Side-chain substitutions in a minibinder against FucIase

The target is FucIase from Actinomycetes, possibly a single domain of it. Its site combines a largely nonpolar surface of helices and loops with charged and polar side chains. The binder is a helical protein of 63 residues. Nothing here has been tested at the bench: structures and changes in binding alike are computed.

Target sequence: MARIGVSSISDGRDFVARDLVGHIDDATTALAEALRKEGHEVIVAPEIVWTNELATSQARWLADRRPDLTIFNYAVWAFPHFTMLAAEATPGPLLLMANIDPAQPGMVGMLAGGGGLDQIGRVHSRAWGDIEDPAVRGRVLT

Starting binder: GEEEKKKEMLKKLRKLFEDYDKATSSEDVIDVHKKMAKVVGEYLDDLENFSEAIYNVFAEFFQ

Predicted starting complex, target first:
């Protein structure tokens, strides 16, 4: 059993972030509940990351709580520099998690952020798909 | 091969990032995101190898 931190990362245009808050919150809740059902303690950063300041503050908020694993969740496109700022404030194991829902895609944002992390040598893992799929949950926990 | 696939994907993504930059409503932005996801989905087997290239295209638009 592990303590898992979750921070959801979004588009930096405020009108997009506000319009998609419900979708992002639903995806975040689904992820957290799926992991809790597996017996993990899940700590969700209180605010969706849609600014530079939030990327740093939410990651620090989670880090202060000493998670065994931190997950950045991508329920929508996200500015890759938010990923890099959040990762800078995240010690320890990092997983980037995205859905591949064509109506509300997060995967491009996850790949862009991961590419930035690769360029600076920040070790991390990636998973994508529906968290209700046991194979997807298996990737998250390994 | 892989270099040809990467070039084709990046060409499509660059055009879509231009559309993203011009979009002024959340509906238009979401539509561009859907199109970007379709493009990336065409190269699903190669996605991890293309991740840095995707980042670099984004960096070109958001210096």
């Amino acid at each position: 059993m592990a303590r898992i931190g979750v921070s959801s990362i979004s588009d930096g245009r405020d009108f997009v972030a506000r319009d998609l808050v419900g979708h992002i919150d639903d995806a975040t809740t689904a992820l957290a509940e799926a992991l809790r059902k597996e017996g993990h303690e899940v700590i969700v950063a209180p605010e969706i990351v849609w600014t530079n300041e939030l990327a740093t503050s939410q990651a620090r908020w989670l880090a202060d709580r000493r998670p065994d694993l931190t997950i950045f969740n991508y329920a929508v496109w996200a500015f890759p520099h938010f990923t890099m700022l959040a990762a800078e404030a995240t010690p320890g194991p990092l997983l980037l998690m995205a859905n591949i829902d064509p109506a509300q895609p997060g995967m491009v944002g996850m790949l862009a952020g991961g590419g930035g992390l690769d360029q600076i040598g920040r070790v991390h893992s990636r998973a994508w798909g529906d968290i209700e799929d046991p194979a997807v949950r298996g990737r998250v926990l390994t | 091969g892989e270099e040809e696939k990467k070039k084709e994907m990046l060409k499509k993504l660059r055009k879509l990032f231009e559309d993203y930059d011009k979009a002024t409503s959340s509906e238009d932005v979401i539509d561009v995101h859907k199109k970007m996801a379709k493009v990336v989905g065409e190269y699903l087997d190669d996605l991890e190898n293309f991740s840095e290239a995707i980042y670099n295209v984004f960096a070109e638009f958001f210096q």

Each trial modifies the best design so far, initially the starting binder, and is compared with it. Substituted residues always belong to the binder, and the partners they contact to the target.

1. Ser25, a loop residue grazing Phe15, is changed to Leu, and Met36, grazing Val108, to Ala. Should both changes be made, predicted recognition of the target will continue essentially unaltered, so neither is kept. Leu25 remains peripheral and Ala36 rests against Trp77. New binder contacts with Trp77 may offset the separation of binder Val40 from Val108.

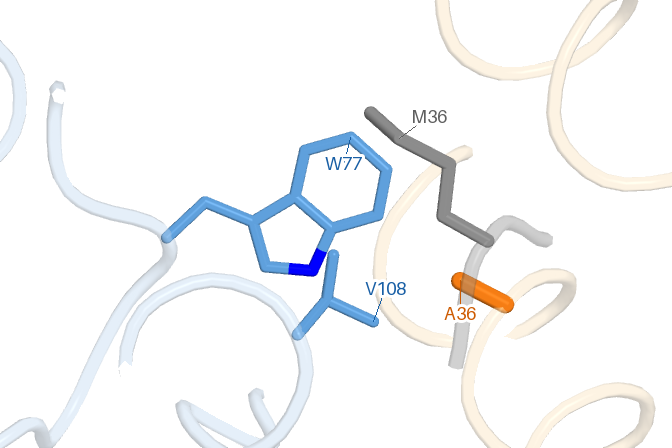
Met36 to Ala near target Trp77 and Val108, with the old side chain gray, the new one orange and target residues blue. Dashes in these pictures mark polar contacts in a single prediction; the description keeps to bonds found in a majority of the models.

2. The substitutions are Asp21 to His, Glu48 to Asp and Glu52 to Tyr. Asp21 brushes Arg13, Glu48 lies against Trp128, and Glu52 meets Gly115, Asp118 and Gln119. If these were made, predicted binding would be compromised, and they are discarded. Asp48 gains a salt bridge to Arg126, but Tyr52 retains only Gln119, which loses its hydrogen bond from binder Asn56. The bulky ring may suit this polar edge poorly.

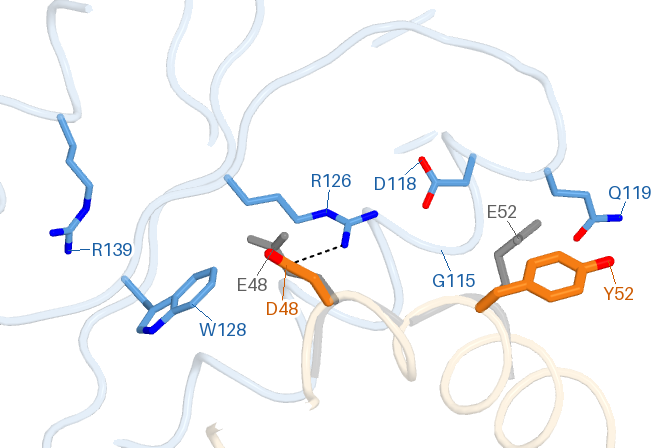
Glu52 to Tyr and Glu48 to Asp, with target Asp118, Gln119, Arg126 and Trp128.

3. Tyr20 to Leu, His33 to Val and Ser51 to Ala are combined. Tyr20 hydrogen-bonds to Asp11 and packs against Arg13 and Phe79, His33 touches Trp77, and Ser51 hydrogen-bonds to Arg126 and the backbone of Leu111 and Gly115. In this variant, modelled recognition is improved, and all three are carried forward. Leu20 keeps a backbone hydrogen bond to Arg13 and joins Val33 against Trp77, while Val33 also reaches Pro105. Ala51 makes only light contact, and binder Glu48 now forms a salt bridge and a backbone hydrogen bond with Arg126. Nonpolar packing and this ion pair plausibly outweigh the lost bonds.

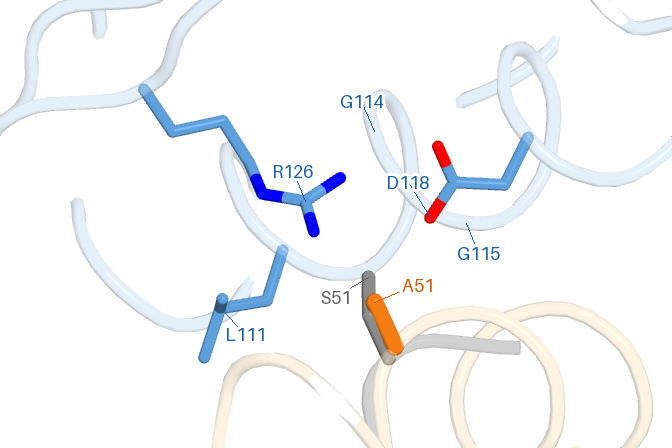
Ser51 to Ala beside target Leu111, Gly115 and Arg126.

4. Ser26, hydrogen-bonded to Asp19, becomes Thr. Tyr55, lying against Pro80, Met84, Gly115, Gly116 and Gln119, becomes Phe, and Phe58, against Trp77 and Pro80, becomes Tyr. The variant's predicted grip is tighter, making it the best design so far. Thr26 adds a hydrogen bond to the Phe15 backbone and packs against target Leu20. Phe55 preserves its predecessor's contacts, and Tyr58 hydrogen-bonds to His81. The added bonds may explain the gain, although no substitution is isolated.

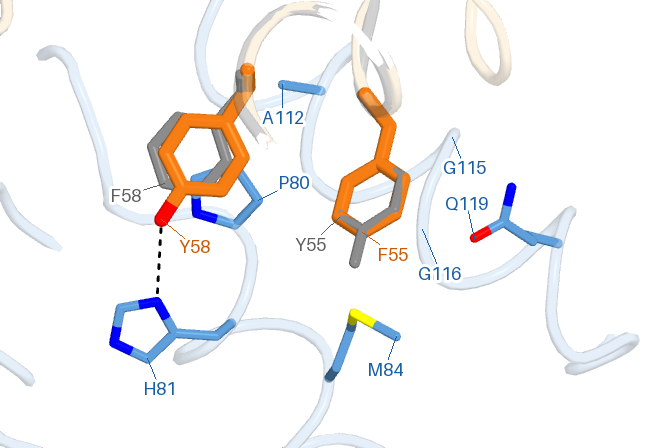
Tyr55 to Phe and Phe58 to Tyr, with target Pro80, His81, Met84 and Gln119.

5. Glu48, only lightly touching Arg126 in the current structure, is changed to Gln, and Phe55, in the pocket by Pro80 and Met84, back to Tyr. The resulting sequence is expected to bind about as tightly and is not retained. Gln48 hydrogen-bonds to Arg126 and meets Trp128, while Tyr55 fills the same pocket. The ring therefore seems to matter more than its hydroxyl.

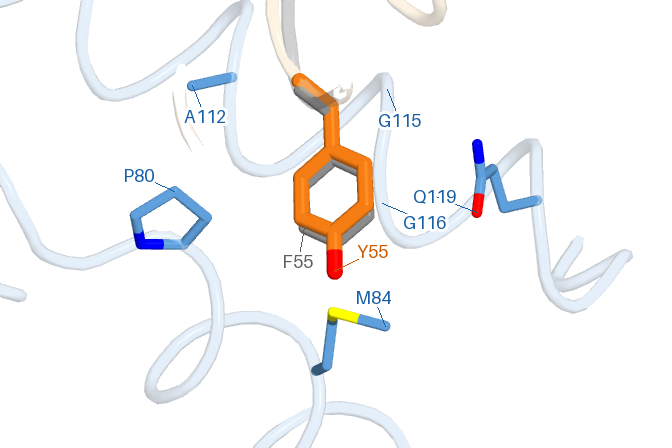
Phe55 to Tyr among target Pro80, Met84, Gly115 and Gly116.

6. Leu47, which packs against Leu111 from the third helix, is changed to Ile. Set against the best design so far, this variant is computed to bind better and replaces it. Ile47 spans Leu111 and Trp128, while binder Val40 and Leu44 settle against Met107, with Val40 also reaching Leu111. Branching nearer the backbone apparently fits this hydrophobic patch more closely.

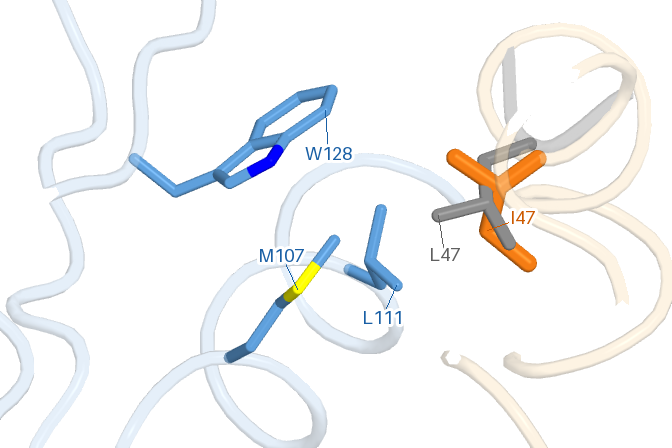
Leu47 to Ile near target Met107, Leu111 and Trp128.

7. The substitutions are Glu8 to Ala, away from the interface; Ile47 to Gly, at Leu111 and Trp128; and Ala51 to Ser, close to Gly115 and Arg126. Should they be made, predicted recognition will deteriorate sharply, so none is kept. Gly47 scarcely reaches Leu111. Ser51 recovers hydrogen bonds to Arg126 and the Leu111 backbone, but binder Glu48 loses its salt bridge. Removing hydrophobic bulk is a likely cause, and glycine may also destabilize the helix.

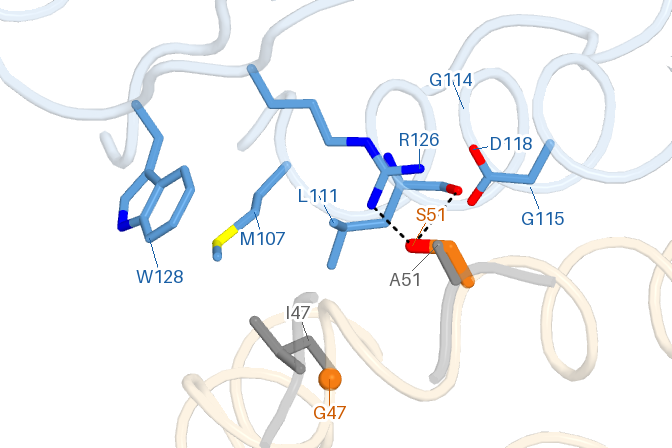
Ala51 to Ser and Ile47 to Gly, with target Leu111, Arg126 and Trp128.

8. Binder Leu20, against Trp77, becomes Val, and Ile47, against Leu111 and Trp128, returns to Leu. If both were made, modelled binding would be severely compromised, and they are dropped. Val20 keeps the same partners, whereas Leu47 trades Trp128 for Met107. Binder Val40 leaves Met107 and Leu111, and binder Tyr58 loses its bond to His81. The reversal agrees with trial 6, though Val20 may contribute to the size of the loss.

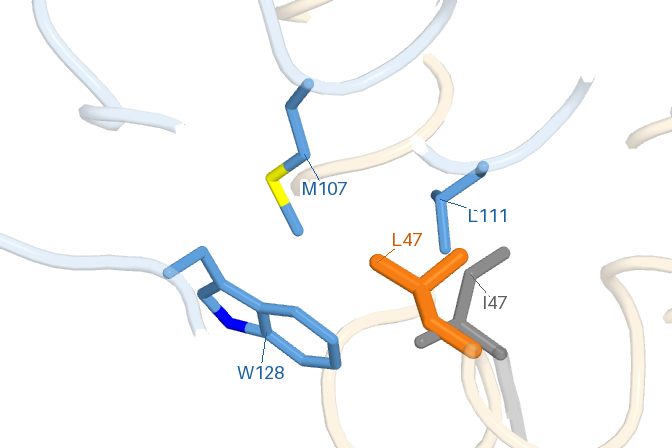
Ile47 to Leu near target Met107, Leu111 and Trp128.

9. Thr26 to Val, Ile30 to Lys and Phe55 to Asn are combined. Thr26 hydrogen-bonds to Phe15 and Asp19, Ile30 touches Gln104, and Phe55 occupies its pocket. Predicted recognition is far poorer in this variant, which is set aside. Val26 loses both hydrogen bonds, and Asn55 bonds to the Ala112 backbone but gives up Pro80, Met84 and Gln119. A new salt bridge from Lys30 to Asp19 apparently cannot repay these losses.

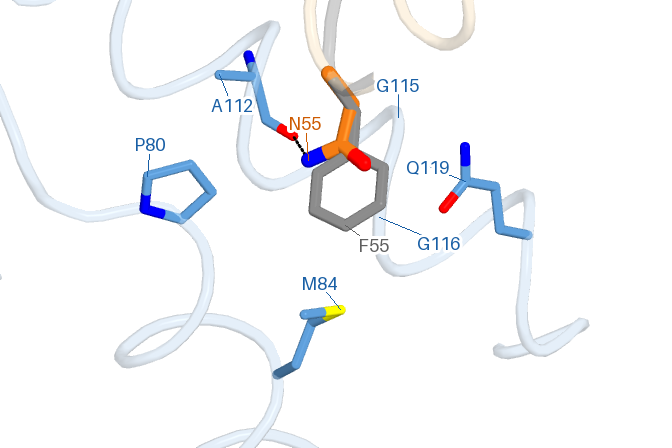
Phe55 to Asn among target Pro80, Met84, Ala112 and Gln119.

10. Leu10, without steady target contact, becomes Val, and Lys34, against Ala103 and Pro105, becomes Gln. The variant's computed grip is tighter, and both substitutions are carried forward. Gln34 keeps that packing and hydrogen-bonds to the Ala103 backbone. An amide suits exposed loop backbone, which may explain the gain, but an indirect effect of Val10 cannot be excluded.

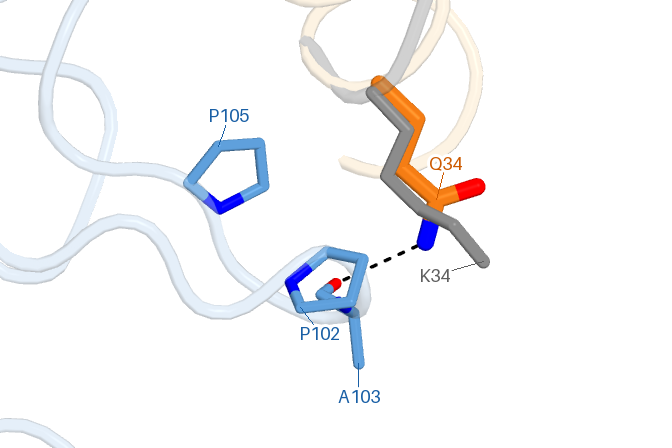
Lys34 to Gln beside target Pro102, Ala103 and Pro105.

11. Ile30, which skims target Leu20, Ala103 and Gln104, is changed to Ala. This sequence is predicted to bind with much the same tightness, so Ile30 stays. Ala30 still skims Ala103 and Gln104, and binder Val29 loses contact with Val16. Bulk at this position seems dispensable.

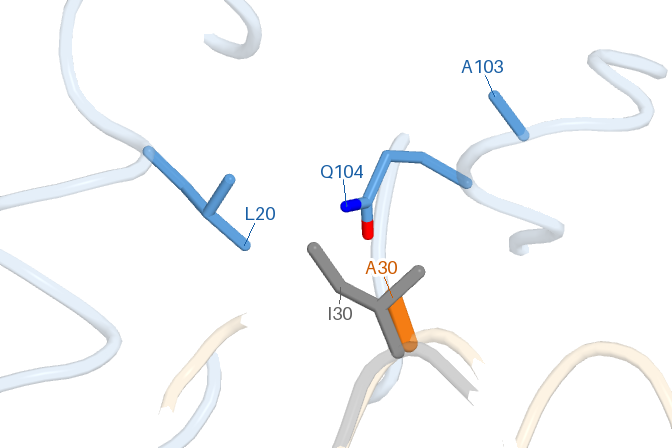
Ile30 to Ala near target Leu20, Ala103 and Gln104.

12. Thr24, in a loop grazing Phe15, becomes Lys, and Ile54, packed against Leu111 and Ala112, becomes Leu. Compared with the best design so far, predicted binding is worse, and neither is kept. Lys24 remains peripheral. Leu54 additionally reaches Val108, but binder Glu48 loses its backbone hydrogen bond to Arg126, suggesting a shift in how the third helix sits.

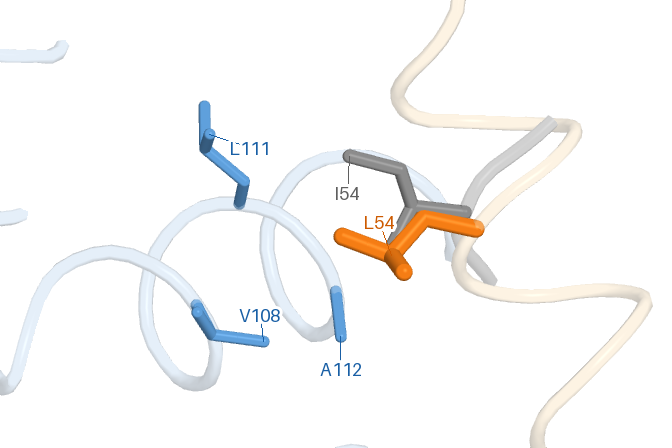
Ile54 to Leu with target Val108, Leu111 and Ala112.

13. Ile54 to Leu, at Leu111 and Ala112, is paired with Glu2 to Lys, outside the interface. Should both be made, modelled recognition will deteriorate, so they are not adopted. Leu54 again reaches Val108, while binder Glu48 loses its backbone bond and Trp128 contact, and binder Leu44 leaves Met107. Suspicion falls on the shared substitution.

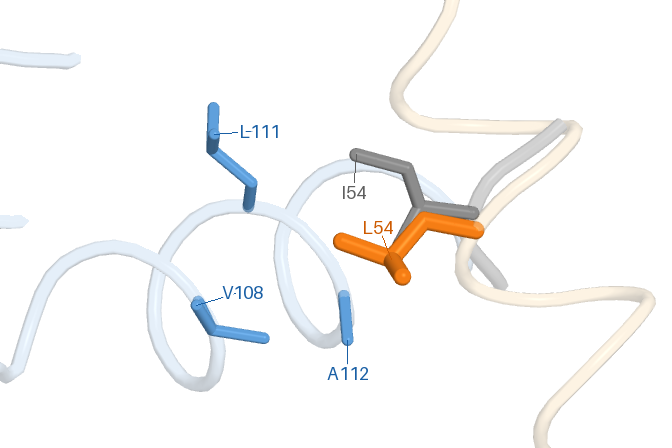
Ile54 to Leu beside target Val108, Leu111 and Ala112.

14. The same Ile54 to Leu substitution accompanies Ile30 to Ala, at the rim near Ala103 and Gln104. If these were made, predicted binding would be compromised, and the pair is discarded. The gain at Val108 and the losses at binder Leu44 and Glu48 recur. Since Ala30 alone is neutral, Leu54 is probably responsible.

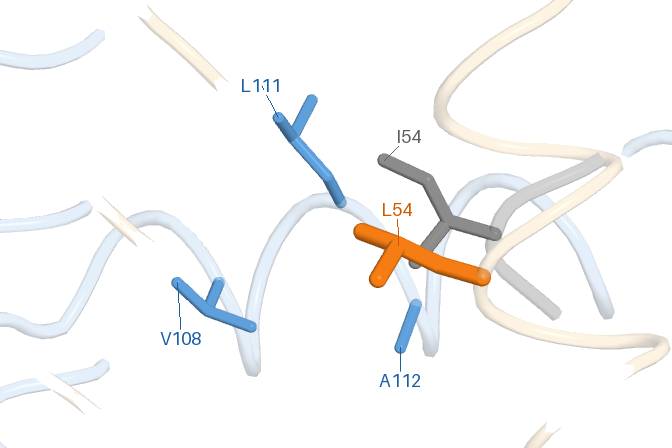
Ile54 to Leu facing target Val108, Leu111 and Ala112.

15. Ile54, against Leu111 and Ala112, is changed to Leu alone. Computed recognition is poorer than in the best design so far, which keeps Ile54. The Val108 contact appears and the backbone bond from binder Glu48 to Arg126 disappears. Leucine is thus sufficient for the loss, presumably because its shape fits less well despite identical composition.

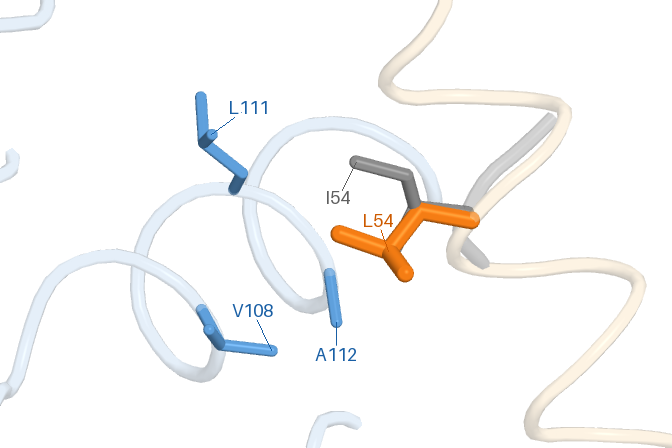
Ile54 to Leu near target Val108, Leu111 and Ala112.

16. Ile30 to Ala, near Ala103 and Gln104, is combined with Met36 to Ile, against Val108. The variant's predicted grip is no appreciably tighter or looser, and it is not retained. Ala30 remains marginal and Ile36 keeps the Val108 contact, suggesting that either nonpolar side chain serves at position 36.

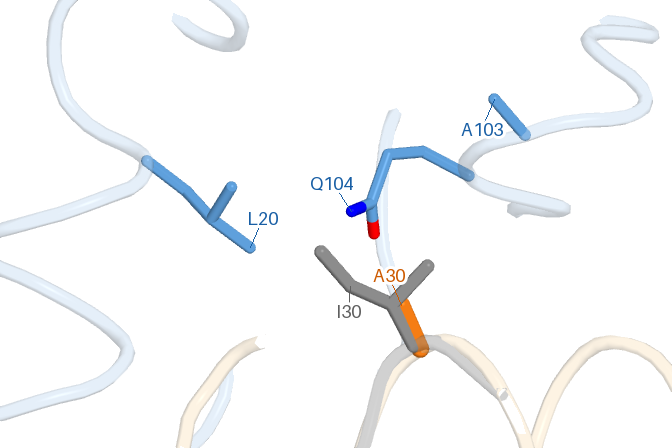
Ile30 to Ala with target Leu20, Ala103 and Gln104.

17. Phe61, which has no lasting target contact, becomes Ile. This sequence is expected to bind about as tightly, so Phe61 stays. Ile61 is likewise clear of the target, which probably explains the indifference.

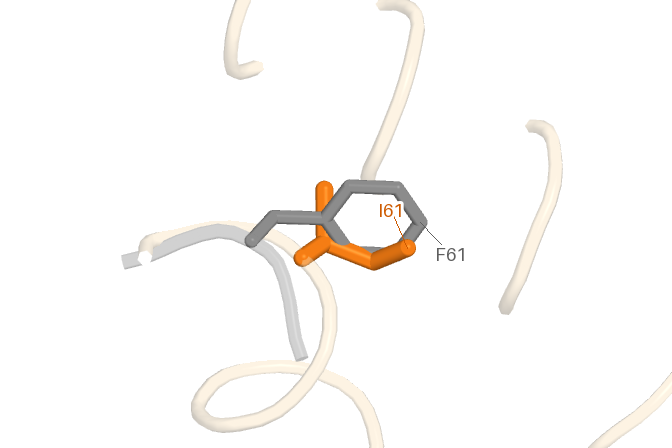
Phe61 to Ile, with no target residue near enough to be drawn.

18. Leu16 to Tyr and Gly41 to Glu, both off the interface, accompany Ile54 to Leu, at Leu111 and Ala112. Against the best design so far, the variant is predicted to be worse and is dropped. Tyr16 and Glu41 make no steady contact, and Leu54 keeps the partners of Ile54. The contacts do not explain this loss, but it matches every other Leu54 variant.

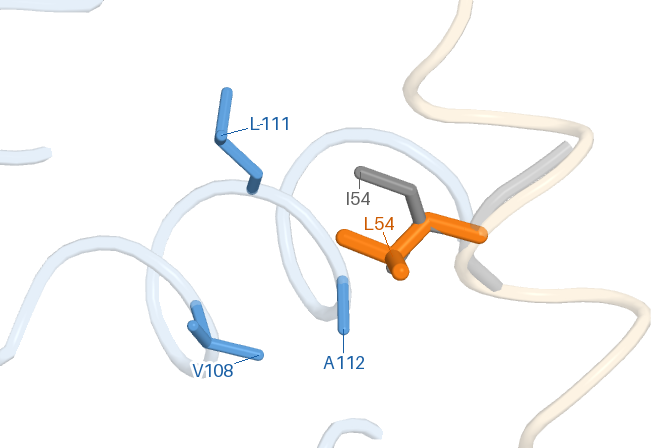
Ile54 to Leu against target Val108, Leu111 and Ala112.

The overall best design comes from trial 10 and includes the substitutions of trials 3, 4 and 6. It is predicted to bind far better than the starting binder, and its interface is modelled with confidence.

Final binder: GEEEKKKEMVKKLRKLFEDLDKATSTEDVIDVVQKMAKVVGEYLDDIENFAEAIFNVYAEFFQ

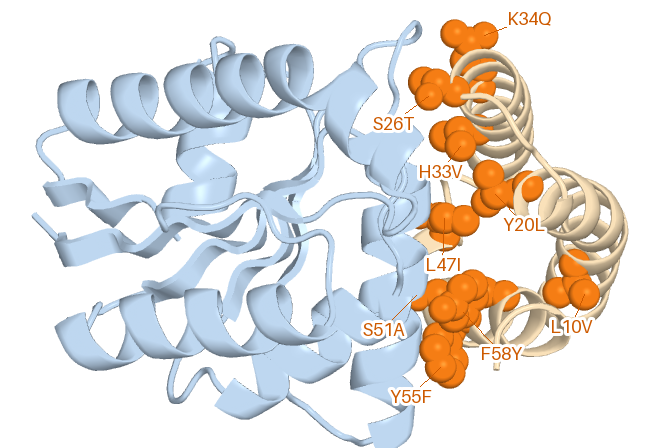
The final complex, with the target pale blue, the binder pale orange and side chains that differ from the start as orange spheres.

The predictions favor a binder with a closely fitted hydrophobic core. The clearest preferences are for Ile over Leu at binder position 47, against target Leu111 and Trp128, and at position 54, against Leu111 and Ala112. Evidence from combined substitutions supports Phe or Tyr at binder position 55, beside target Pro80 and Met84, nonpolar Leu20 and Val33 over target Trp77, and a small Ala at position 51.

Around this core, the favored designs place polar groups at specific partners: binder Thr26 at target Phe15 and Asp19, Gln34 at the Ala103 backbone, Glu48 at Arg126, Glu52 and Asn56 at Gln119, and Tyr58 at His81. Binder positions 30, 36 and 61 tolerate the nonpolar alternatives tried. The predictions argue against Leu at 47 or 54 and, less directly, against Gly47, Asn55, Val20, Val26 and Tyr52. They also caution against giving up core packing for an extra hydrogen bond or salt bridge.